Designing a minibinder for a Serratia LprI-like protein

The target is the lysozyme inhibitor LprI-like N-terminal domain-containing protein from Serratia.

Target sequence: MKIKMLAAALVFAATPAFVSAAPAATQDTEQNVLMKYQYSKTYMQCMDKDGGNTPGAAACIEAEFKLWDARLNKAYKESLKFKAAPKAWREAQRNWLKFKDSQCLALVAAPHGSGDALDSASCQLNMTIDRTLQLESNDWPVS

Starting binder sequence: DADLDDDGGFESGEARFARNMLIVRVKKVYEKKVKKARKKGDKKKVKELVEAFESLKERLKKMSGAEAVEEVKDLLQ

Computed backbone of the complex, before any changes:
């Protein structure tokens, strides 16, 4: 008479461990600090002074967008120095601009959409910041 | 030299931003109109207003920033 071991019954089918919340929380903290340092001091002062109402906040966002749009254009020009890819980078930037506009306008889809003016403006600003940093951080071989 | 690194596609990033903001302001005007029509129970008017907004939005997306301002200036008074 052989006794079957039931100890393997504790080896449950691994729940797919998509429960990885801890690393996300750490990354969110670092991203929040990075986002804080990425906004200009002028923007932070503008929001403190004039950000208490929609027109004031919108003006602050627009002013910050102008600064980051200029920085984006510089980063894009630097990214074209990789001669093997200048046409591909130009096409990618054009598609990214269209994507940004479409995504930020989707926040105001139909009169019963969930987004508002400040959400759309913040979307434009934040996507421009993210793209600028992406282009500045890209480390392509120089030929 | 027309294809130099001008990746904005139209006048500038500032003009694109301004057009997006105009579309959002237009949406707010239509939301007010739709709310009023819904209070009256006028389902036909609600449908007409939603369709008018969607049509105007699509036209504004194709305009330059300056053209978009002129297109909606009377609406936004």
């Amino acid at each position: 008479m052989k006794i079957k071991m039931l100890a393997a019954a504790l080896v449950f089918a691994a729940t797919p461990a998509f429960v990885s919340a801890a690393p996300a929380a750490t990354q969110d903290t670092e991203q929040n600090v990075l986002m804080k340092y990425q906004y200009s001091k002028t923007y932070m002062q503008c929001m403190d002074k004039d950000g208490g109402n929609t027109p004031g906040a919108a003006a602050c966002i627009e002013a910050e967008f102008k600064l980051w749009d200029a920085r984006l254009n510089k980063a894009y020009k630097e990214s074209l120095k990789f001669k093997a890819a200048p046409k591909a980078w130009r096409e990618a930037q054009r598609n990214w601009l269209k994507f940004k506009d479409s995504q930020c306008l989707a926040l105001v889809a139909a009169p019963h959409g969930s987004g508002d003016a400040l959400d759309s403006a913040s979307c434009q600003l934040n996507m421009t910041i993210d793209r600028t940093l992406q282009l500045e951080s890209n480390d392509w071989p120089v030929s | 030299d027309a294809d130099l690194d001008d990746d904005g596609g139209f006048e500038s990033g500032e003009a694109r931003f301004a057009r997006n903001m105009l579309i959002v302001r237009v949406k707010k005007v239509y939301e007010k109109k739709v709310k009023k029509a819904r209070k009256k129970g006028d389902k036909k008017k609600v449908k007409e207003l939603v369709e008018a907004f969607e049509s105007l939005k699509e036209r504004l997306k194709k305009m330059s920033g300056a053209e978009a301002v002129e297109e909606v200036k009377d609406l936004l008074q």

All structures and binding outcomes described here are computed predictions, and none is an experimental measurement.

Round 1. What happens when binder arginine 38 changes to glutamate and lysine 40 to serine, both in the first helix?

Prediction: The pair is advantageous and becomes the running best. Neither original residue has a steady contact with the target. Glu38 now hydrogen-bonds to target His112, while Ser40 remains unengaged. The new bond may explain the gain, though the two changes are not tested separately.

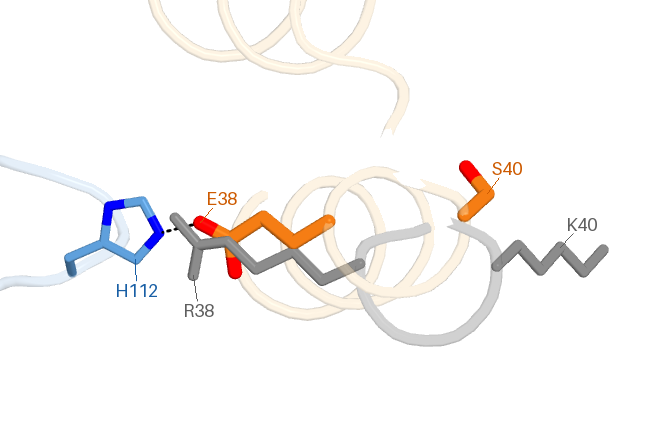
Arginine 38 to glutamate and lysine 40 to serine near target His112, with old side chains gray, new ones orange and target residues blue. These views use one predicted model apiece and draw its polar contacts as dashes; some don't hold up in repeat predictions, and the text doesn't count them.

Round 2. What follows from changing glutamate 14 to lysine and phenylalanine 17 to tryptophan in the binder's first helix?

Prediction: This is severely damaging, and the running best stands. Glu14 had rested against target Lys66, and Phe17 against target Glu62, Phe65, Ala121 and Gln124. The variant cannot be placed reliably. Repulsion between lysines or an oversized ring could be responsible.

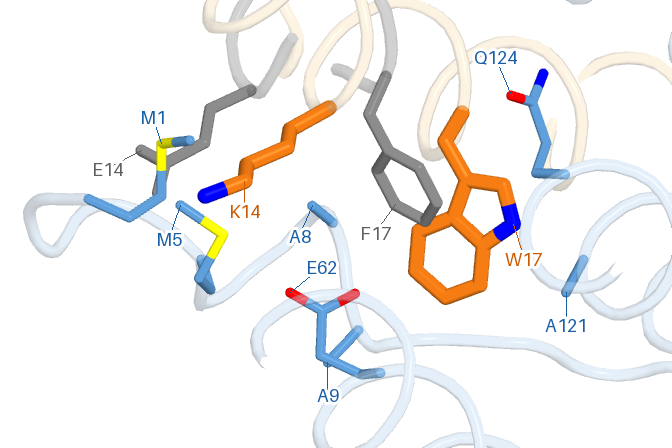
Phenylalanine 17 to tryptophan and glutamate 14 to lysine, with target residues including Glu62, Ala121 and Gln124.

Round 3. How does the binder fare on changing loop aspartate 5 to valine and second-helix glutamate 54 to serine?

Prediction: The changes are tolerated, with no clear gain, and are not kept. Asp5 only grazes target Arg90, as Glu54 does target Ala110, so losing these contacts probably costs little. Elsewhere, binder Phe10 gains packing against target Lys98, while binder Glu14 nears the similarly charged target Asp69.

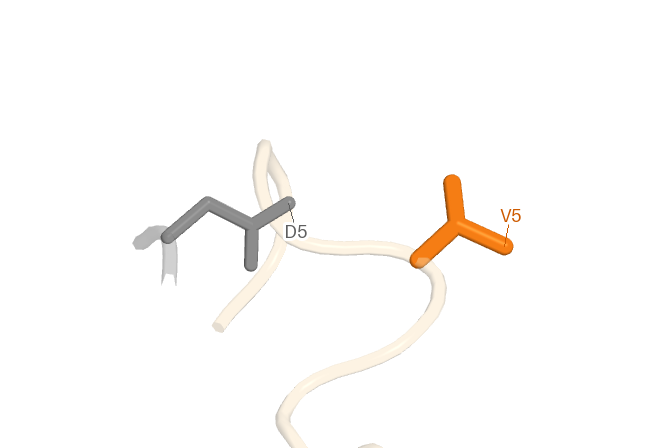
Aspartate 5 to valine, with the old binder laid onto the new pose and no target residue near enough to draw.

Round 4. What about changing binder phenylalanine 17 to tyrosine and glutamate 54 to glutamine?

Prediction: The pair is tolerated but does not displace the running best. Tyr17 keeps the same target partners, Glu62, Phe65, Ala121 and Gln124, suggesting room for an added hydroxyl. Gln54 trades a faint contact with target Ala110 for a hydrogen bond to the backbone of target Ala109, without evident benefit.

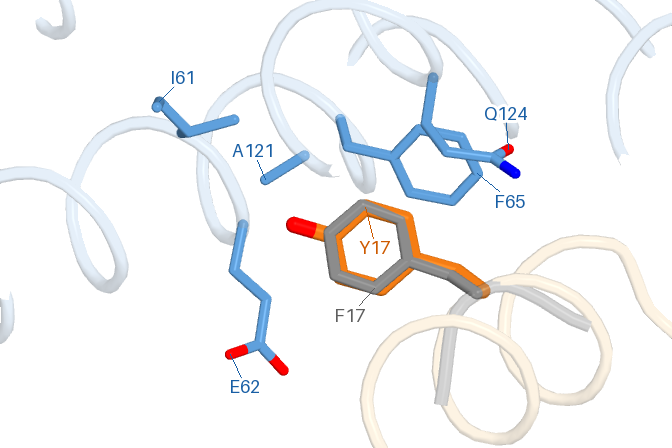
Phenylalanine 17 to tyrosine among target Ile61, Glu62, Phe65, Ala121 and Gln124.

Round 5. What is the effect of changing the binder's loop aspartate 6 to glutamine and first-helix arginine 16 to tryptophan?

Prediction: The effect is highly damaging, and both changes are dropped. Asp6 had only brushed target Arg90, whereas Arg16 lay against target Leu97 and formed a salt bridge with target Asp101. No dependable bound arrangement emerges for the variant. Replacing that bridge with a bulky neutral ring is a plausible cause, though it is not isolated.

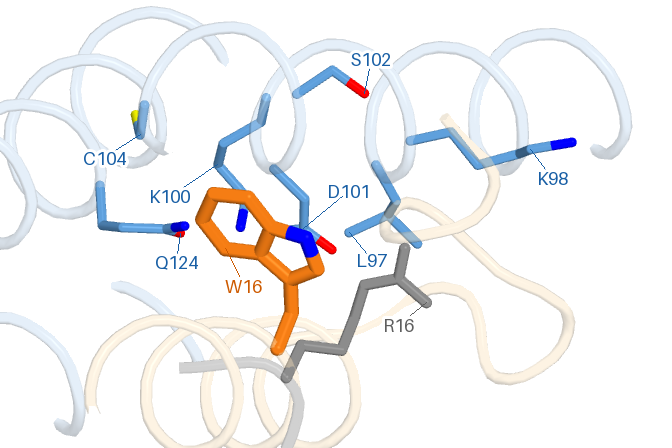
Arginine 16 to tryptophan, with the variant laid onto the earlier pose near target Leu97, Lys100 and Asp101.

Round 6. Suppose the binder's loop aspartate 3 changes to leucine and second-helix lysine 61 to methionine. What results?

Prediction: Together they are advantageous and are carried forward. Asp3 had no stable partner, and Leu3 lightly touches target Asn73. Met61 packs against target Ser102 and Leu105, which Lys61 only skimmed. An uncharged, flexible chain probably suits that leucine better. Binder Asn20 and Val24 also gain packing, against target Gln124 and Val108 respectively.

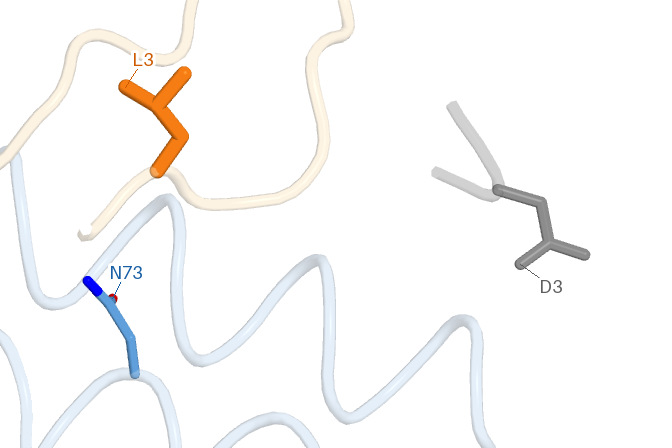
Aspartate 3 to leucine beside target Asn73, with the old binder laid onto the new pose.

Round 7. What comes of changing lysine 27 to glutamate and lysine 28 to methionine in the binder's first helix?

Prediction: The result is advantageous, giving a new running best. Lys27 lay against target Val108 and Ala109 and hydrogen-bonded to the backbone of target Gly115. Glu27 gives up that bond but extends the packing to target Ala110. Position 28 has no steady contact either way. A better fit along this target loop may help, but Met28 could contribute indirectly.

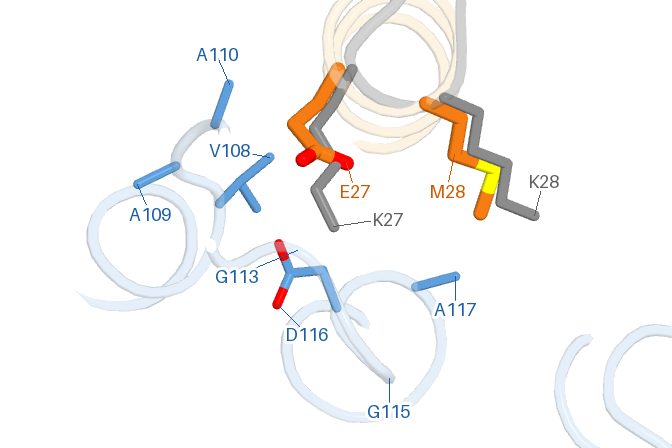
Lysine 27 to glutamate and lysine 28 to methionine, with target residues including Val108, Ala109, Ala110 and Gly115.

Round 8. In the same helix, what happens on changing arginine 19 to glutamine and isoleucine 23 to methionine?

Prediction: The combination is strongly damaging and is discarded. Gln19 loses the salt bridge to target Asp101, and Met23 touches target Ala117 where Ile23 touched target Leu105. The binder shifts, and its Asn20 leaves target Asp101 and Leu105 for hydrogen bonds with Ser120 and the Ala117 backbone. The original pair appears to help hold the helix in register.

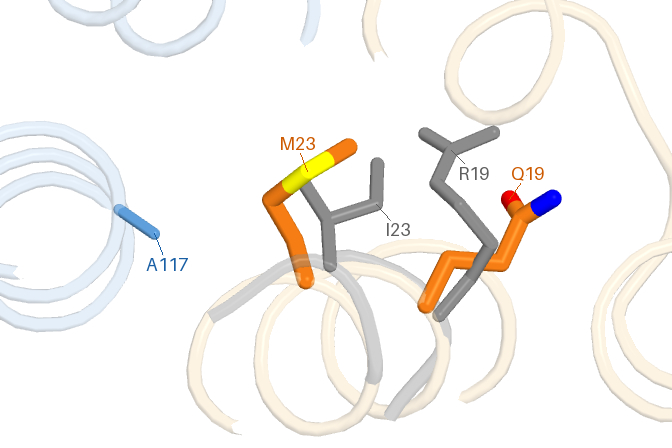
Isoleucine 23 to methionine and arginine 19 to glutamine, with target Ala117 and the old binder laid onto the new pose.

Round 9. How does changing phenylalanine 53 to tyrosine, in the binder's second helix, turn out?

Prediction: This single change is severely damaging, so Phe53 stays. Its ring covers target Val108, Ala109 and Ala110, whereas Tyr53 meets Ala110 and Pro111. The hydroxyl may be hard to accommodate against this nonpolar loop, displacing the ring. New packing between binder Glu31 and target Pro111 does not compensate.

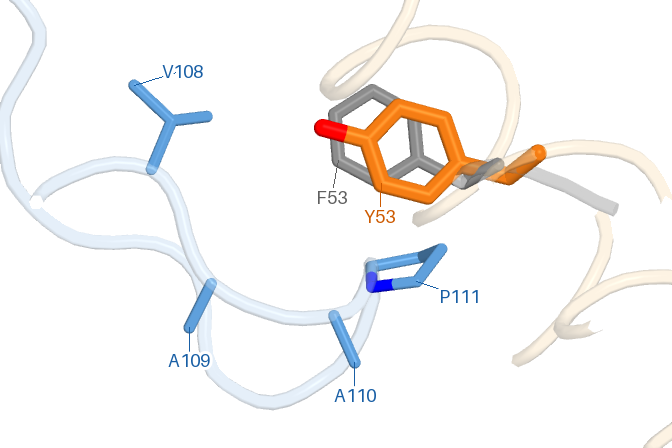
Phenylalanine 53 to tyrosine beside target Val108, Ala109, Ala110 and Pro111.

Round 10. What if asparagine 20, in the binder's first helix, changes to methionine?

Prediction: Methionine is very damaging here and is not retained. Asn20 hydrogen-bonds to target Asp101 and Gln124 and also contacts Leu105. Met20 fits against target Cys104, Leu105, Ser120 and Gln124 but makes neither bond. Binder Arg19 also loses its salt bridge to target Asp101, and binder Lys57 its bond to the target Leu105 backbone. Nonpolar packing apparently cannot replace this polar network.

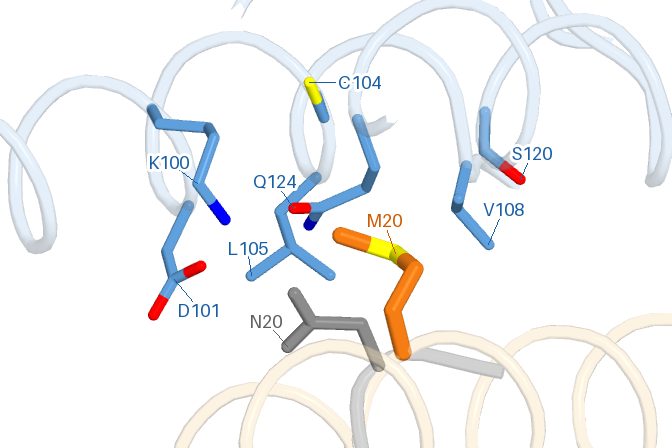
Asparagine 20 to methionine, with target residues including Asp101, Cys104, Leu105, Ser120 and Gln124.

Round 11. What does changing glycine 8 to aspartate do in the binder's N-terminal loop?

Prediction: It is advantageous and joins the running best. Gly8 had no lasting contact, while Asp8 forms a salt bridge with target Arg94. Binder Leu3 gains a backbone hydrogen bond to that arginine, and binder Asp6 and Glu14 gain salt bridges to target Arg90 and Lys66 respectively. The added negative charge seems to anchor the loop on a basic patch.

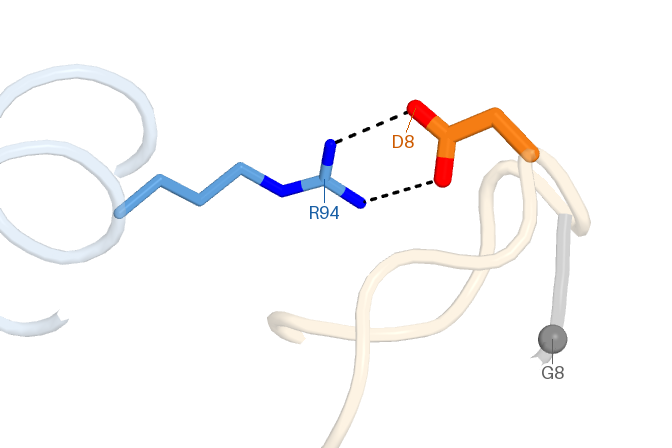
Glycine 8 to aspartate beside target Arg94, with the old binder laid onto the new pose.

Round 12. In that loop, how does the binder respond to changing leucine 3 to tyrosine?

Prediction: Tyrosine is tolerated, leaving the design about level, and Leu3 stays. Both residues contact target Tyr76 and Gln93 and make a backbone hydrogen bond to target Arg94. The ring packs against target Leu97 in place of Arg94. This patch seems to accept either large side chain.

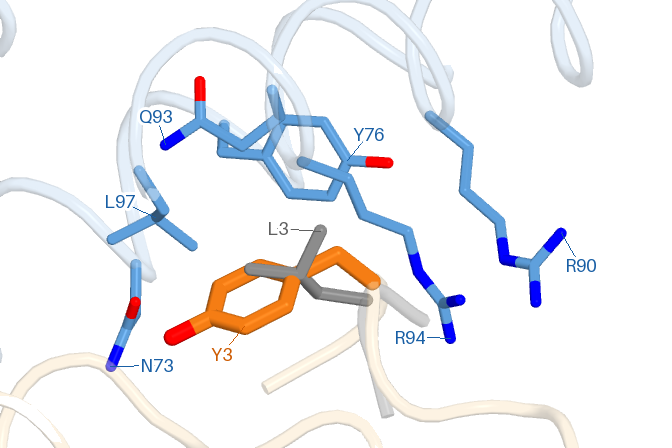
Leucine 3 to tyrosine, with target residues including Tyr76, Gln93, Arg94 and Leu97.

Round 13. What is expected from changing binder leucine 3 to glutamine and methionine 61 to isoleucine?

Prediction: The pair is damaging and is set aside. Gln3 loses leucine's packing and makes only a backbone hydrogen bond to target Arg90. The pose moves, with binder Leu4 taking over target Tyr76, Gln93 and Arg94, which hints that this patch prefers a hydrophobic partner. Ile61 keeps target Leu105 but exchanges Ser102 for Val108 and Ala109. Either change could drive the loss.

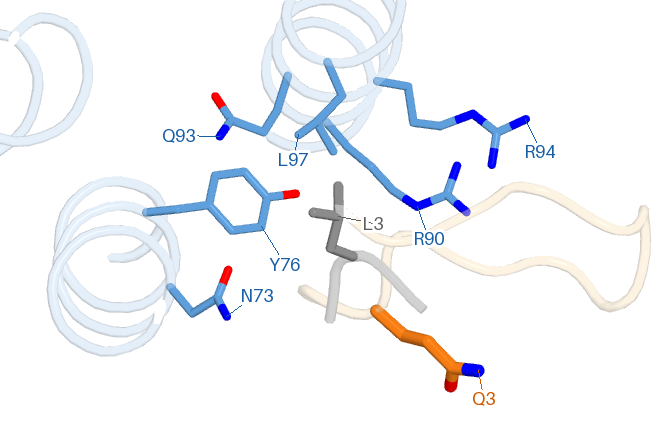
Leucine 3 to glutamine, with target residues including Tyr76, Arg90, Gln93 and Arg94.

Round 14. What happens when the binder's loop phenylalanine 10 changes to glutamate and first-helix glutamate 27 to lysine?

Prediction: These changes are heavily damaging, and neither is kept. Phe10 spans target Arg94, Leu97 and Lys98, but Glu10 reaches only Arg94. Lys27 retains target Val108 while losing Ala109 and Ala110. Binder Leu3 also leaves target Tyr76 and Gln93. Lost packing at both sites may outweigh any attraction between Glu10 and the basic patch.

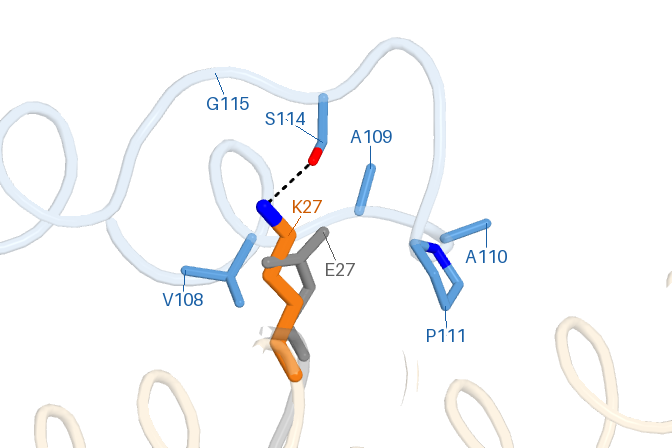
Glutamate 27 to lysine, with target residues including Val108, Ala109 and Ala110.

Round 15. What is the outcome of changing binder arginine 16 to glutamine?

Prediction: The change is damaging, so the running best keeps Arg16. Gln16 still touches target Asp101 and hydrogen-bonds to target Lys100 and the Leu97 backbone, but the salt bridge to Asp101 is gone. As the binder repositions, its Glu14 loses target Lys66 and its Asn20 loses the bond to target Asp101. The positive charge likely matters here, consistent with round 5.

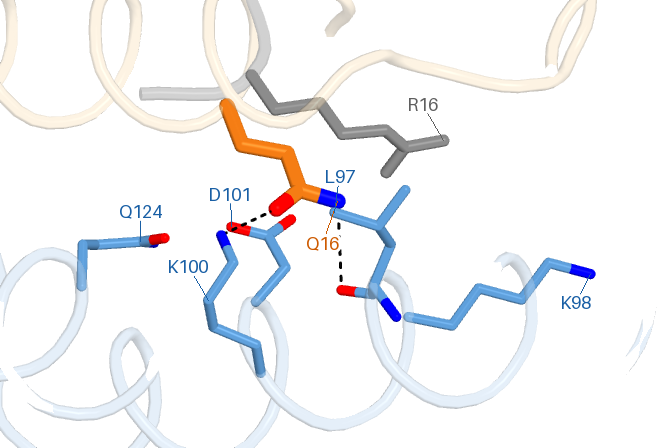
Arginine 16 to glutamine, with target residues including Leu97, Lys100 and Asp101.

Round 16. How does the binder fare on changing glutamate 14 to valine and phenylalanine 17 to lysine?

Prediction: The outcome is severely damaging, and the running best is unchanged. Glu14 had a salt bridge to target Lys66, and Phe17 nestled among target Glu62, Phe65, Ala121 and Gln124. The variant's placement is too uncertain to assign contacts. Valine cannot form the bridge, and lysine probably suits the partly nonpolar pocket poorly.

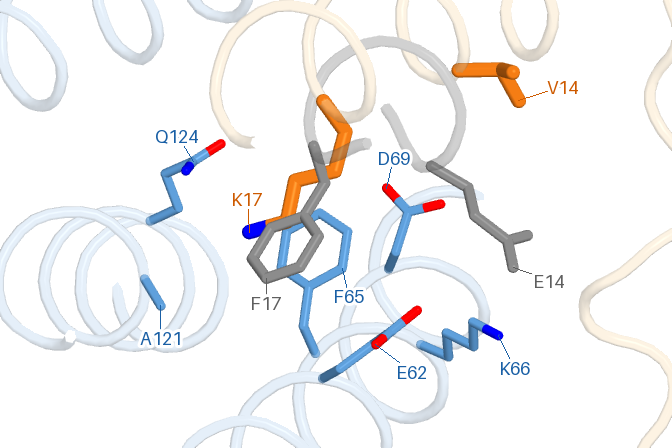
Phenylalanine 17 to lysine and glutamate 14 to valine, with the variant laid onto the earlier pose near target Phe65, Lys66 and Ala121.

Round 17. What about changing binder glutamate 14 to isoleucine and phenylalanine 17 to asparagine?

Prediction: This pair is also greatly damaging and is dropped. Again no trustworthy pose is found. Isoleucine has no charge to offer target Lys66, and small, polar asparagine is unlikely to replace a ring against target Phe65 and Ala121. Because Glu14 only ever changes alongside Phe17, their contributions remain unresolved.

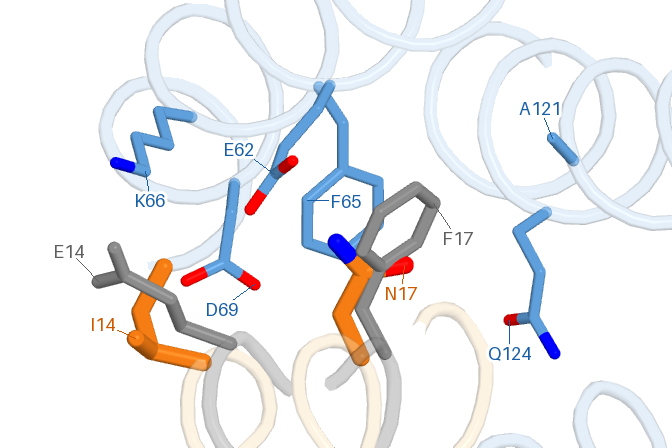
Phenylalanine 17 to asparagine and glutamate 14 to isoleucine, with target residues including Phe65, Lys66 and Ala121.

The overall best design comes from round 11 and carries Leu3, Asp8, Glu27, Met28, Glu38, Ser40 and Met61. It is predicted to be far better than the start, with a confidently modelled interface.

Final binder sequence: DALLDDDDGFESGEARFARNMLIVRVEMVYEKKVKKAEKSGDKKKVKELVEAFESLKERLMKMSGAEAVEEVKDLLQ

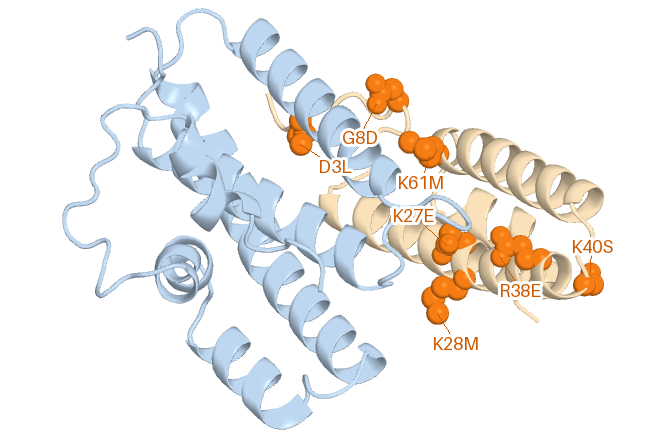
The final complex, with the target pale blue, the binder pale orange and side chains that differ from the start as orange spheres.

The predictions favor a binder whose first helix surrounds target Asp101 with positive Arg16 and Arg19 and hydrogen-bonding Asn20. The same helix does best with phenylalanine or tyrosine at position 17 against target Phe65 and Ala121, alongside acidic Glu14 facing target Lys66. Around target Leu105 and the Val108 to Ala110 loop, they favor mostly nonpolar packing from binder Ile23, Val24, Phe53 and Met61, joined by Glu27 and Lys57. In the binder's N-terminal loop, they favor acidic Asp6 and Asp8 opposite target Arg90 and Arg94, with large hydrophobic side chains at positions 3 and 10.

They argue against neutralizing binder Arg16, replacing Asn20 with methionine or adding a hydroxyl to Phe53. Less certainly, since the evidence comes from paired changes, they also discourage removing binder Glu14, Arg19 or Phe10, or placing tryptophan, lysine or asparagine at position 17.